# Mutations in a minibinder against a Microcella DUF1643 domain-containing protein

The target is a DUF1643 domain-containing protein from Microcella.

Target sequence: MTQWIWETSADGTARYVLGTAGEDPLVCVGVNPSTAVPNRLDRTVTRVSRFAERTGHDSWVMLNVYPQISTDPAGLHLERDPLLTEDNLRHIAQAIGGRPLTVLAAWGVLVESRPYLMGLVRELVRVSDGVCKGCRLLTKGRH

Starting binder sequence: MKIEKLSEKPYPASNPDSIIRISTYSIIADDGRKFTAVVTEYADGTLMARLSEGSEYLTLLQPVDDFSEETIRRILRELVADYKEIKDNQ

The two are predicted to dock like this:
Amino acid sequence: MTQWIWETSADGTARYVLGTAGEDPLVCVGVNPSTAVPNRLDRTVTRVSRFAERTGHDSWVMLNVYPQISTDPAGLHLERDPLLTEDNLRHIAQAIGGRPLTVLAAWGVLVESRPYLMGLVRELVRVSDGVCKGCRLLTKGRH
Amino acid sequence: MKIEKLSEKPYPASNPDSIIRISTYSIIADDGRKFTAVVTEYADGTLMARLSEGSEYLTLLQPVDDFSEETIRRILRELVADYKEIKDNQ
Repeated sequence: MTQWIWETSADGTARYVLGTAGEDPLVCVGVNPSTAVPNRLDRTVTRVSRFAERTGHDSWVMLNVYPQISTDPAGLHLERDPLLTEDNLRHIAQAIGGRPLTVLAAWGVLVESRPYLMGLVRELVRVSDGVCKGCRLLTKGRH
Repeated sequence: MKIEKLSEKPYPASNPDSIIRISTYSIIADDGRKFTAVVTEYADGTLMARLSEGSEYLTLLQPVDDFSEETIRRILRELVADYKEIKDNQ
């Protein structure tokens, strides 16, 4: 029986955390959430799950630089919402929980499509280091 | 492994979000694989390194204690190792 971690905004427009419960999670960071929900993962989150298994992690946690649920890159807010950003960073800090974790980010050119996204990436990194010293953010992509 | 700095360009810093330097490196791993790395230093003490092999890349972002060449080269060696591990497990 999978024990899910599922943390969203009250109005359902933002997803802060999606993952499975465990003691040694693989932590992955995307740009923004898409369609994945407990028991119905999308392609990206399915890949995270498989990578966690192959690398010996007992669980995984998917986080995002920006928590807005959107399947369309053009649908991302043109300017960041400061309340969403504040809530997102709080959820991330709690999800990391002070453990030394390997963080793998899954993003590409999309992070460059809004000026505020790279600033949010750096904020996420500083929050993560404050919670778990030695954490580092890795992202894979294509040109 | 051989890591050679190809260029660097400093920038004036005006706030914590400012880029203060961008450097480019050529890397030849012990197995002969060749990488290019672009290292970006931010005024707030974070370092971004993008390691590329062909059309694929791996980007690291982390706070650092300093931007010395010793620190950057250590990070690049670790990033090459991370890249190989991730690619081997795809």

All structures and binding outcomes here are computational predictions, not experimental measurements.

Step 1. The binder mutations Y57K + L58E, written from here on in the form Y57->K + L58->E, rank worse than the starting design, which stays the parent sequence. They place charges at an aromatic and an aliphatic position in the binder's fifth strand. Neither design is placed reliably on the target, so contacts cannot explain the difference.

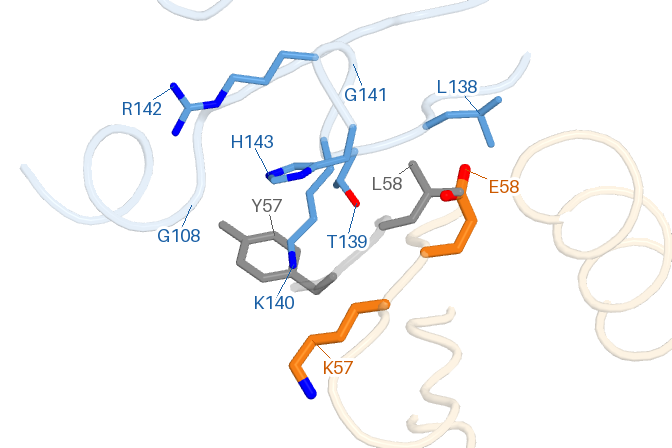
Y57->K + L58->E near target residues L138 to H143, with old side chains in gray, new ones in orange and target residues in blue. Only one of the repeated predictions is pictured each time, with dashes for its possible hydrogen bonds; the discussion ignores those that don't recur across predictions.

Step 2. Y42->H + R50->A + D82->P ranks worse. Two binder strands receive smaller side chains, and the helix receives a proline, which could disturb its backbone hydrogen bonds. The binding mode remains uncertain, and the three effects cannot be separated.

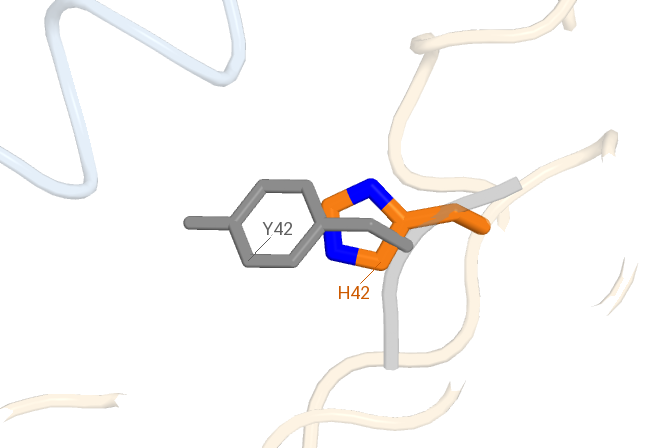
Y42->H, with the old binder laid onto the new pose and no target residue near enough to draw.

Step 3. With E56->R + L60->F, the design ranks worse. The fifth strand undergoes a charge reversal and gains an aromatic ring, but no dependable model of the complex shows what either side chain meets.

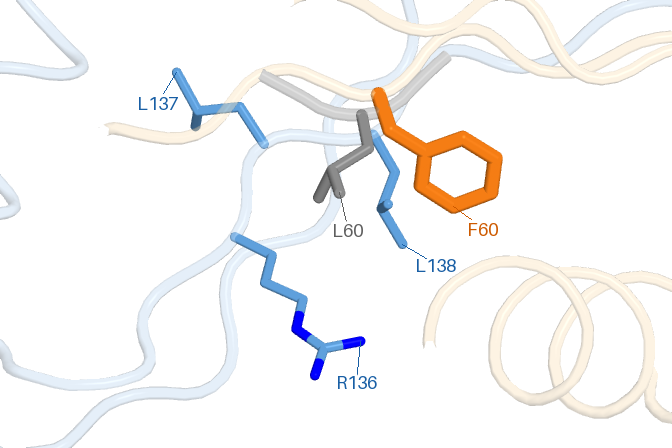
L60->F beside target R136, L137 and L138.

Step 4. T46->D + Q90->Y ranks worse than the parent sequence. It adds an acid to the fourth strand and a tyrosine at the binder's C-terminus. The docking is again too uncertain to interpret.

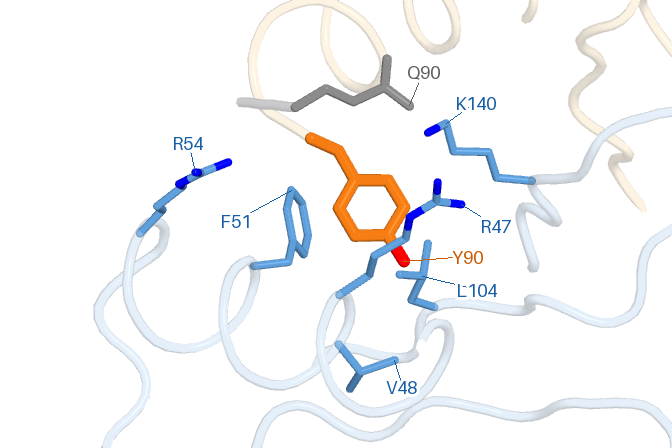
Q90->Y with target R47, V48, F51, R54, L104 and K140.

Step 5. The combination D17->G + Q62->M + F67->V ranks worse. Two binder loops lose side-chain bulk, and an amide in the fifth strand gives way to a nonpolar thioether. No trustworthy interface emerges to suggest a cause.

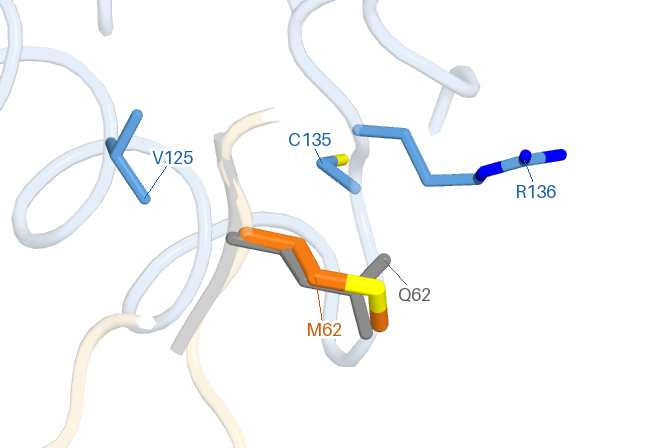
Q62->M near target V125, C135 and R136.

Step 6. Y42->H + R50->Y + E56->G ranks worse, leaving the starting design as the parent sequence. All three mutations lie in binder strands. Glycine is generally a poor strand former and may contribute, although the binder's position on the target is still unresolved.

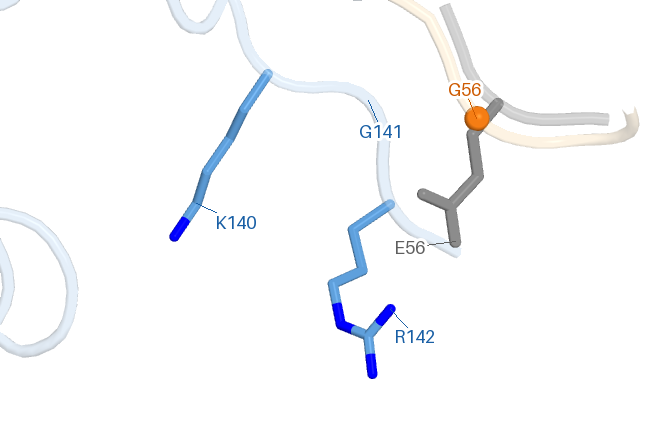
E56->G beside target K140, G141 and R142.

Step 7. S55->E + P63->A ranks far better and becomes the parent sequence. The binder now adopts a well-defined position. Its E55, in the loop before the fifth strand, forms a salt bridge with target R142 and a backbone hydrogen bond with target H143. At the strand's far end, A63 rests against target D129. The new acid suits the arginine, while removing proline restores a backbone NH and may help the strand lie along the target's own strand. Either mutation, or both, could account for the gain.

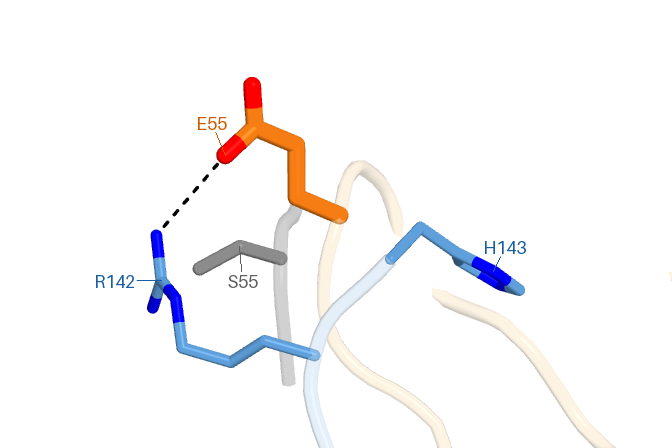
S55->E with target R142 and H143.

Step 8. T46->V + E85->K ranks far worse, and the complex is no longer predicted reliably. In the parent sequence, T46 lies against target R122 and R126, while the helix residue E85 has no persistent partner. Replacing an acid with lysine may be unfavorable near such a basic target surface, but this step does not isolate that effect.

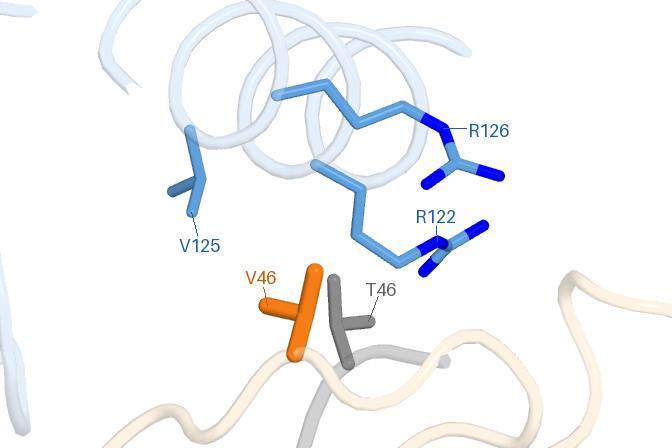
T46->V near target R122, V125 and R126.

Step 9. With I19->V + D82->Q, the binder ranks far worse and loses its defined placement. Its loop residue I19 has no consistent target contact beforehand, whereas D82, on the helix, forms a salt bridge with target R136. Neutralizing that acid is a plausible cause, though an effect of I19->V on the fold cannot be excluded.

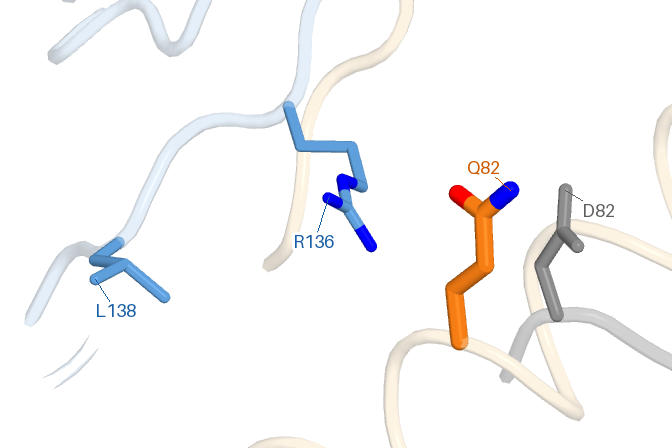
D82->Q beside target R136 and L138.

Step 10. T46->V + L61->F + K87->M ranks far better, and all three join S55->E + P63->A in the parent sequence. Binder V46 keeps threonine's contacts with target R122 and R126 and adds V125. Binder F61 retains leucine's packing against target M118 and V121 and its backbone hydrogen bond to L137, and now also packs against L137. On the binder helix, M87 meets target K140, where K87 had no lasting contact, and elsewhere binder A63 gains target R126.

Fuller coverage of a nonpolar patch and removal of a positive charge near a target lysine could both help, but the credit is shared. T46->V also appears in step 8, so the accompanying mutations evidently decide between the two outcomes.

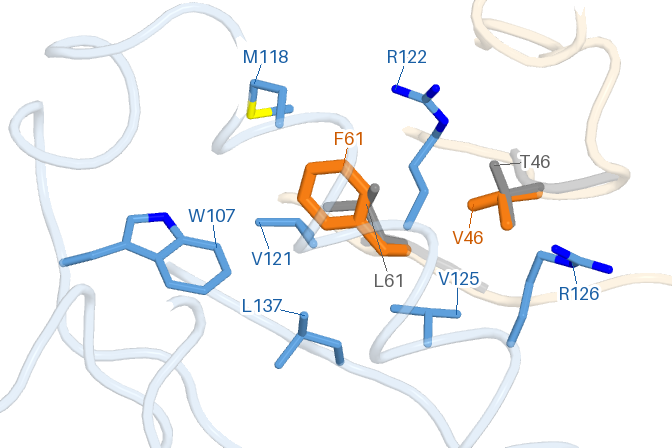
L61->F + T46->V among target W107, M118, V121, R122, V125, R126 and L137.

Step 11. D17->G + Q62->G ranks far worse. The binder loop loses the salt bridge from D17 to target R122, which glycine only grazes. In the fifth strand, the packing of Q62 against target R136 gives way to marginal contact with V125 and C135. Binder A63 also loses target R126. The cost probably reflects the missing side chains, perhaps compounded by a more flexible backbone.

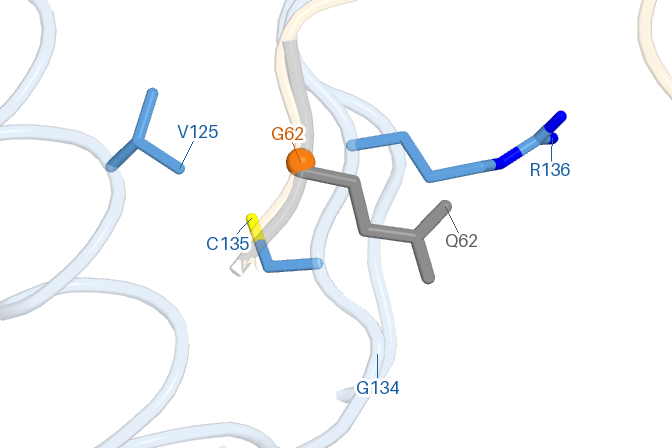
Q62->G near target V125, G134, C135 and R136.

Step 12. The pair V46->A + E56->D ranks far worse than the parent sequence. Binder A46 still reaches target R122 but no longer V125 or R126, whereas D56 preserves the salt bridge to target R142. Binder D17 gains packing against target R122, but S52 loses its hydrogen bond to target H143 and A63 its contact with R126. Reduced coverage of the target helix is a likely factor, and the shorter acid may also shift the strand.

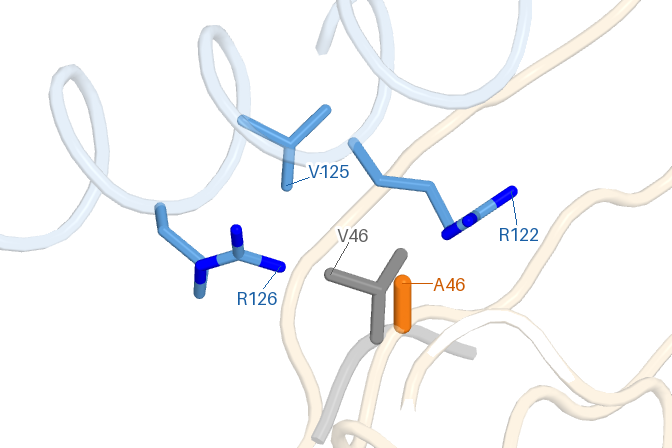
V46->A with target R122, V125 and R126.

Step 13. Y57->F + L58->I + Q62->T ranks far worse. Binder F57 reproduces tyrosine's backbone hydrogen bond to target G141 and its packing along G141 to H143. Binder I58 keeps target K140 but loses L138, and T62 trades packing against target R136 for a hydrogen bond to the C135 backbone. Binder A63 again loses target R126. Although beta-branched residues generally suit strands, these two appear to cover the target less well than leucine and glutamine.

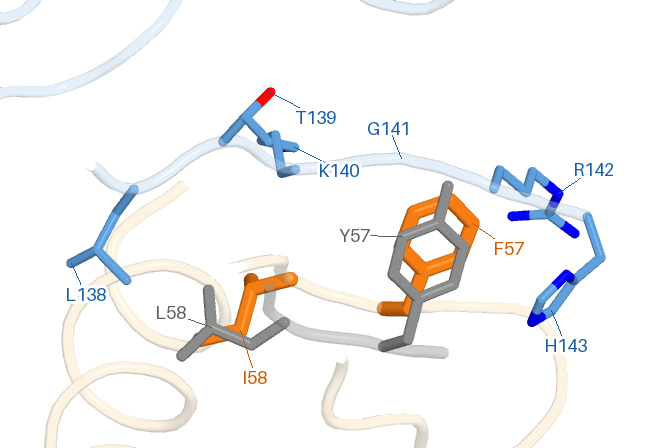
Y57->F + L58->I alongside target residues L138 to H143.

Step 14. With T59->N + F61->W, the design ranks far worse. Both binder positions keep their backbone hydrogen bonds, to target T139 and L137 respectively. N59 adds packing against T139, and W61 extends phenylalanine's contacts to target R122 and V125. Binder D17 also gains packing against target R122, and the backbone of binder N89 bonds to target R54. These added contacts do not explain the result. Tryptophan may crowd the site, or asparagine may suit the strand less well than threonine.

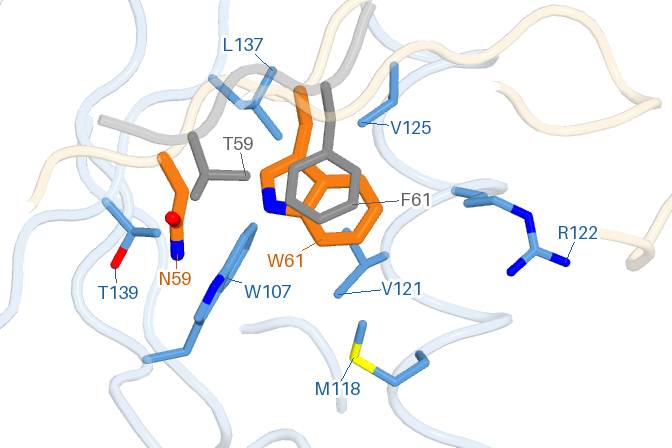
F61->W + T59->N among target W107, M118, V121, R122, V125, L137 and T139.

Step 15. V46->W + L58->R + A63->Y ranks far worse, with no reliable binding mode. In the parent sequence, V46 and A63 fit against the target helix between R122 and D129, and L58 lies on target L138 and K140. Large rings may not fit against that helix, and arginine could be repelled by K140. Any of the three might disrupt docking.

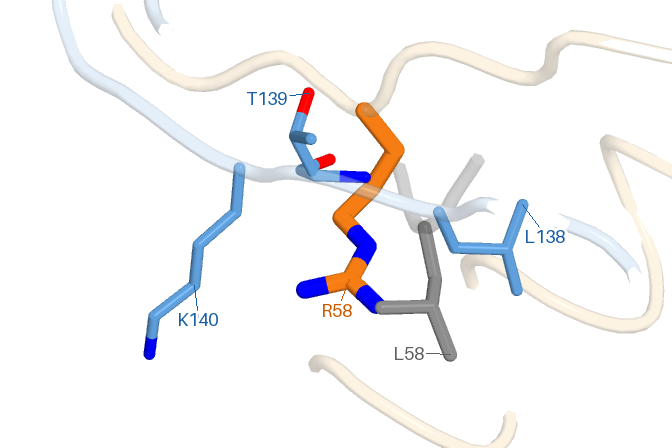
L58->R beside target L138, T139 and K140.

Step 16. P10->T + D65->S ranks worse. Position 10, in the binder's first strand, has no stable target contact with either residue. In the loop after the fifth strand, serine removes the salt bridge from D65 to target K133, the most direct candidate for the decline. Binder E56 gains packing against target R142, while A63 loses target R126.

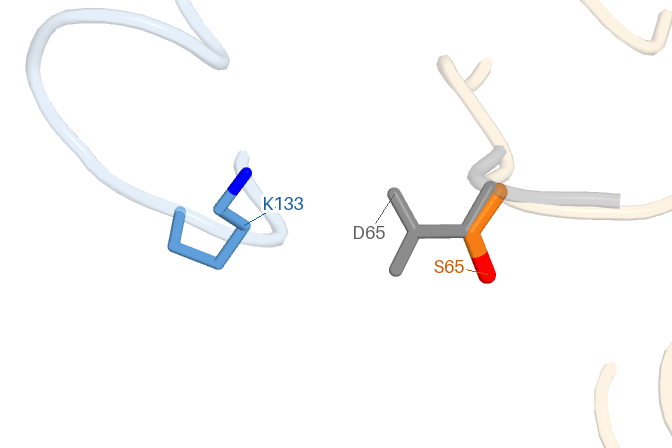
D65->S near target K133.

Step 17. The variant E56->A + F61->N ranks far worse. Alanine gives up the salt bridge to target R142 and only brushes G141 and R142. Binder N61 keeps the backbone bond to target L137 but none of the ring's packing against M118, V121 and L137. Binder Q62 and D65 also lose target R136 and K133. A new hydrogen bond from the binder P16 backbone to target R122 and a salt bridge from binder E78 to target R136 apparently do not compensate. A small polar amide seems poorly matched to the nonpolar patch.

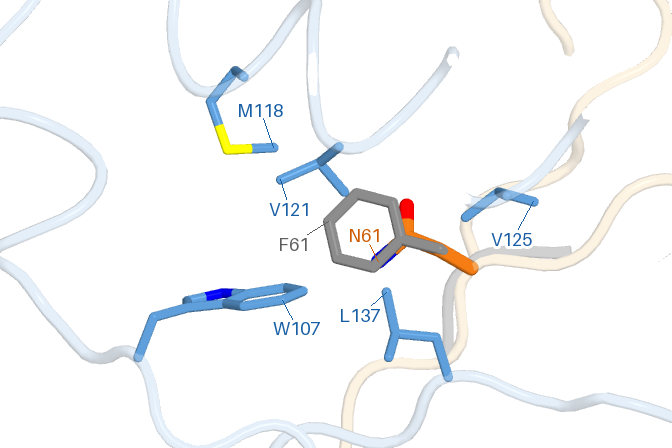
F61->N among target W107, M118, V121, V125 and L137.

Step 18. Y57->Q + L60->D ranks far worse. Binder Q57 retains the backbone bond and packing with target G141 but loses the ring's contacts with R142 and H143. Binder D60 still touches target L138 and replaces leucine's packing against R136 with a salt bridge, while A63 loses target R126. This suggests that an added charge pair cannot replace broad side-chain packing along the strand.

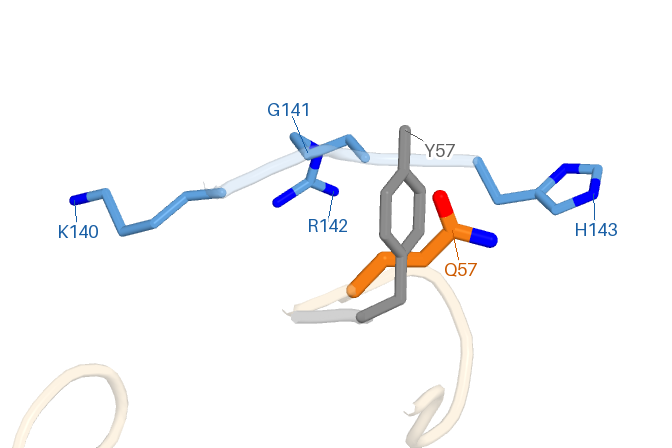
Y57->Q with target K140, G141, R142 and H143.

The best design is the one from step 10, carrying T46->V + S55->E + L61->F + P63->A + K87->M. It ranks far better than the start and has a confidently predicted interface.

Final binder sequence: MKIEKLSEKPYPASNPDSIIRISTYSIIADDGRKFTAVVTEYADGVLMARLSEGEEYLTLFQAVDDFSEETIRRILRELVADYKEIMDNQ

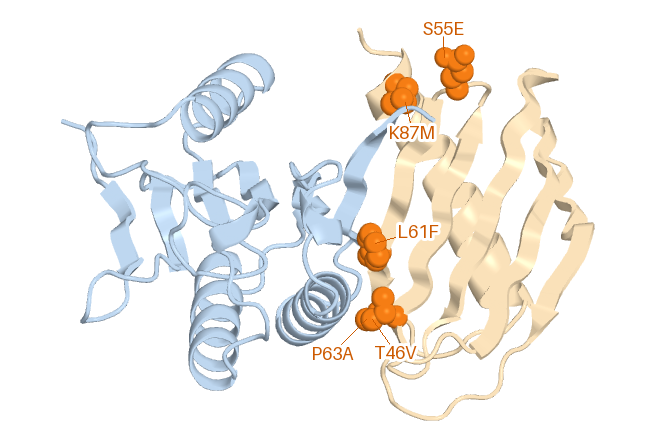
The whole final complex, with the target in pale blue, the binder in pale orange and side chains that differ from the start as orange spheres.

The predictions favor a binder strand paired with target residues L137 to H143 through backbone hydrogen bonds from binder positions 55, 57, 59 and 61. Along it, they favor an aromatic ring at 57, leucines at 58 and 60 around target L138, glutamine at 62 against target R136, and phenylalanine at 61 on the patch formed by target M118, V121 and L137. The binder's compact V46 and A63 fit the target helix, and its M87 covers target K140. Around this core, binder acids meet target bases: D17 and D44 with R122, E55 and E56 with R142, D65 with K133, and D82 with R136.

Because the mutations come in groups, preferences at single positions remain inferences. With that caution, the predictions disfavor removing the surrounding acids, putting proline or glycine in the pairing strand, replacing its aromatic or leucine side chains with polar ones, shrinking binder position 46 to alanine, and introducing oversized rings at 46, 61 or 63.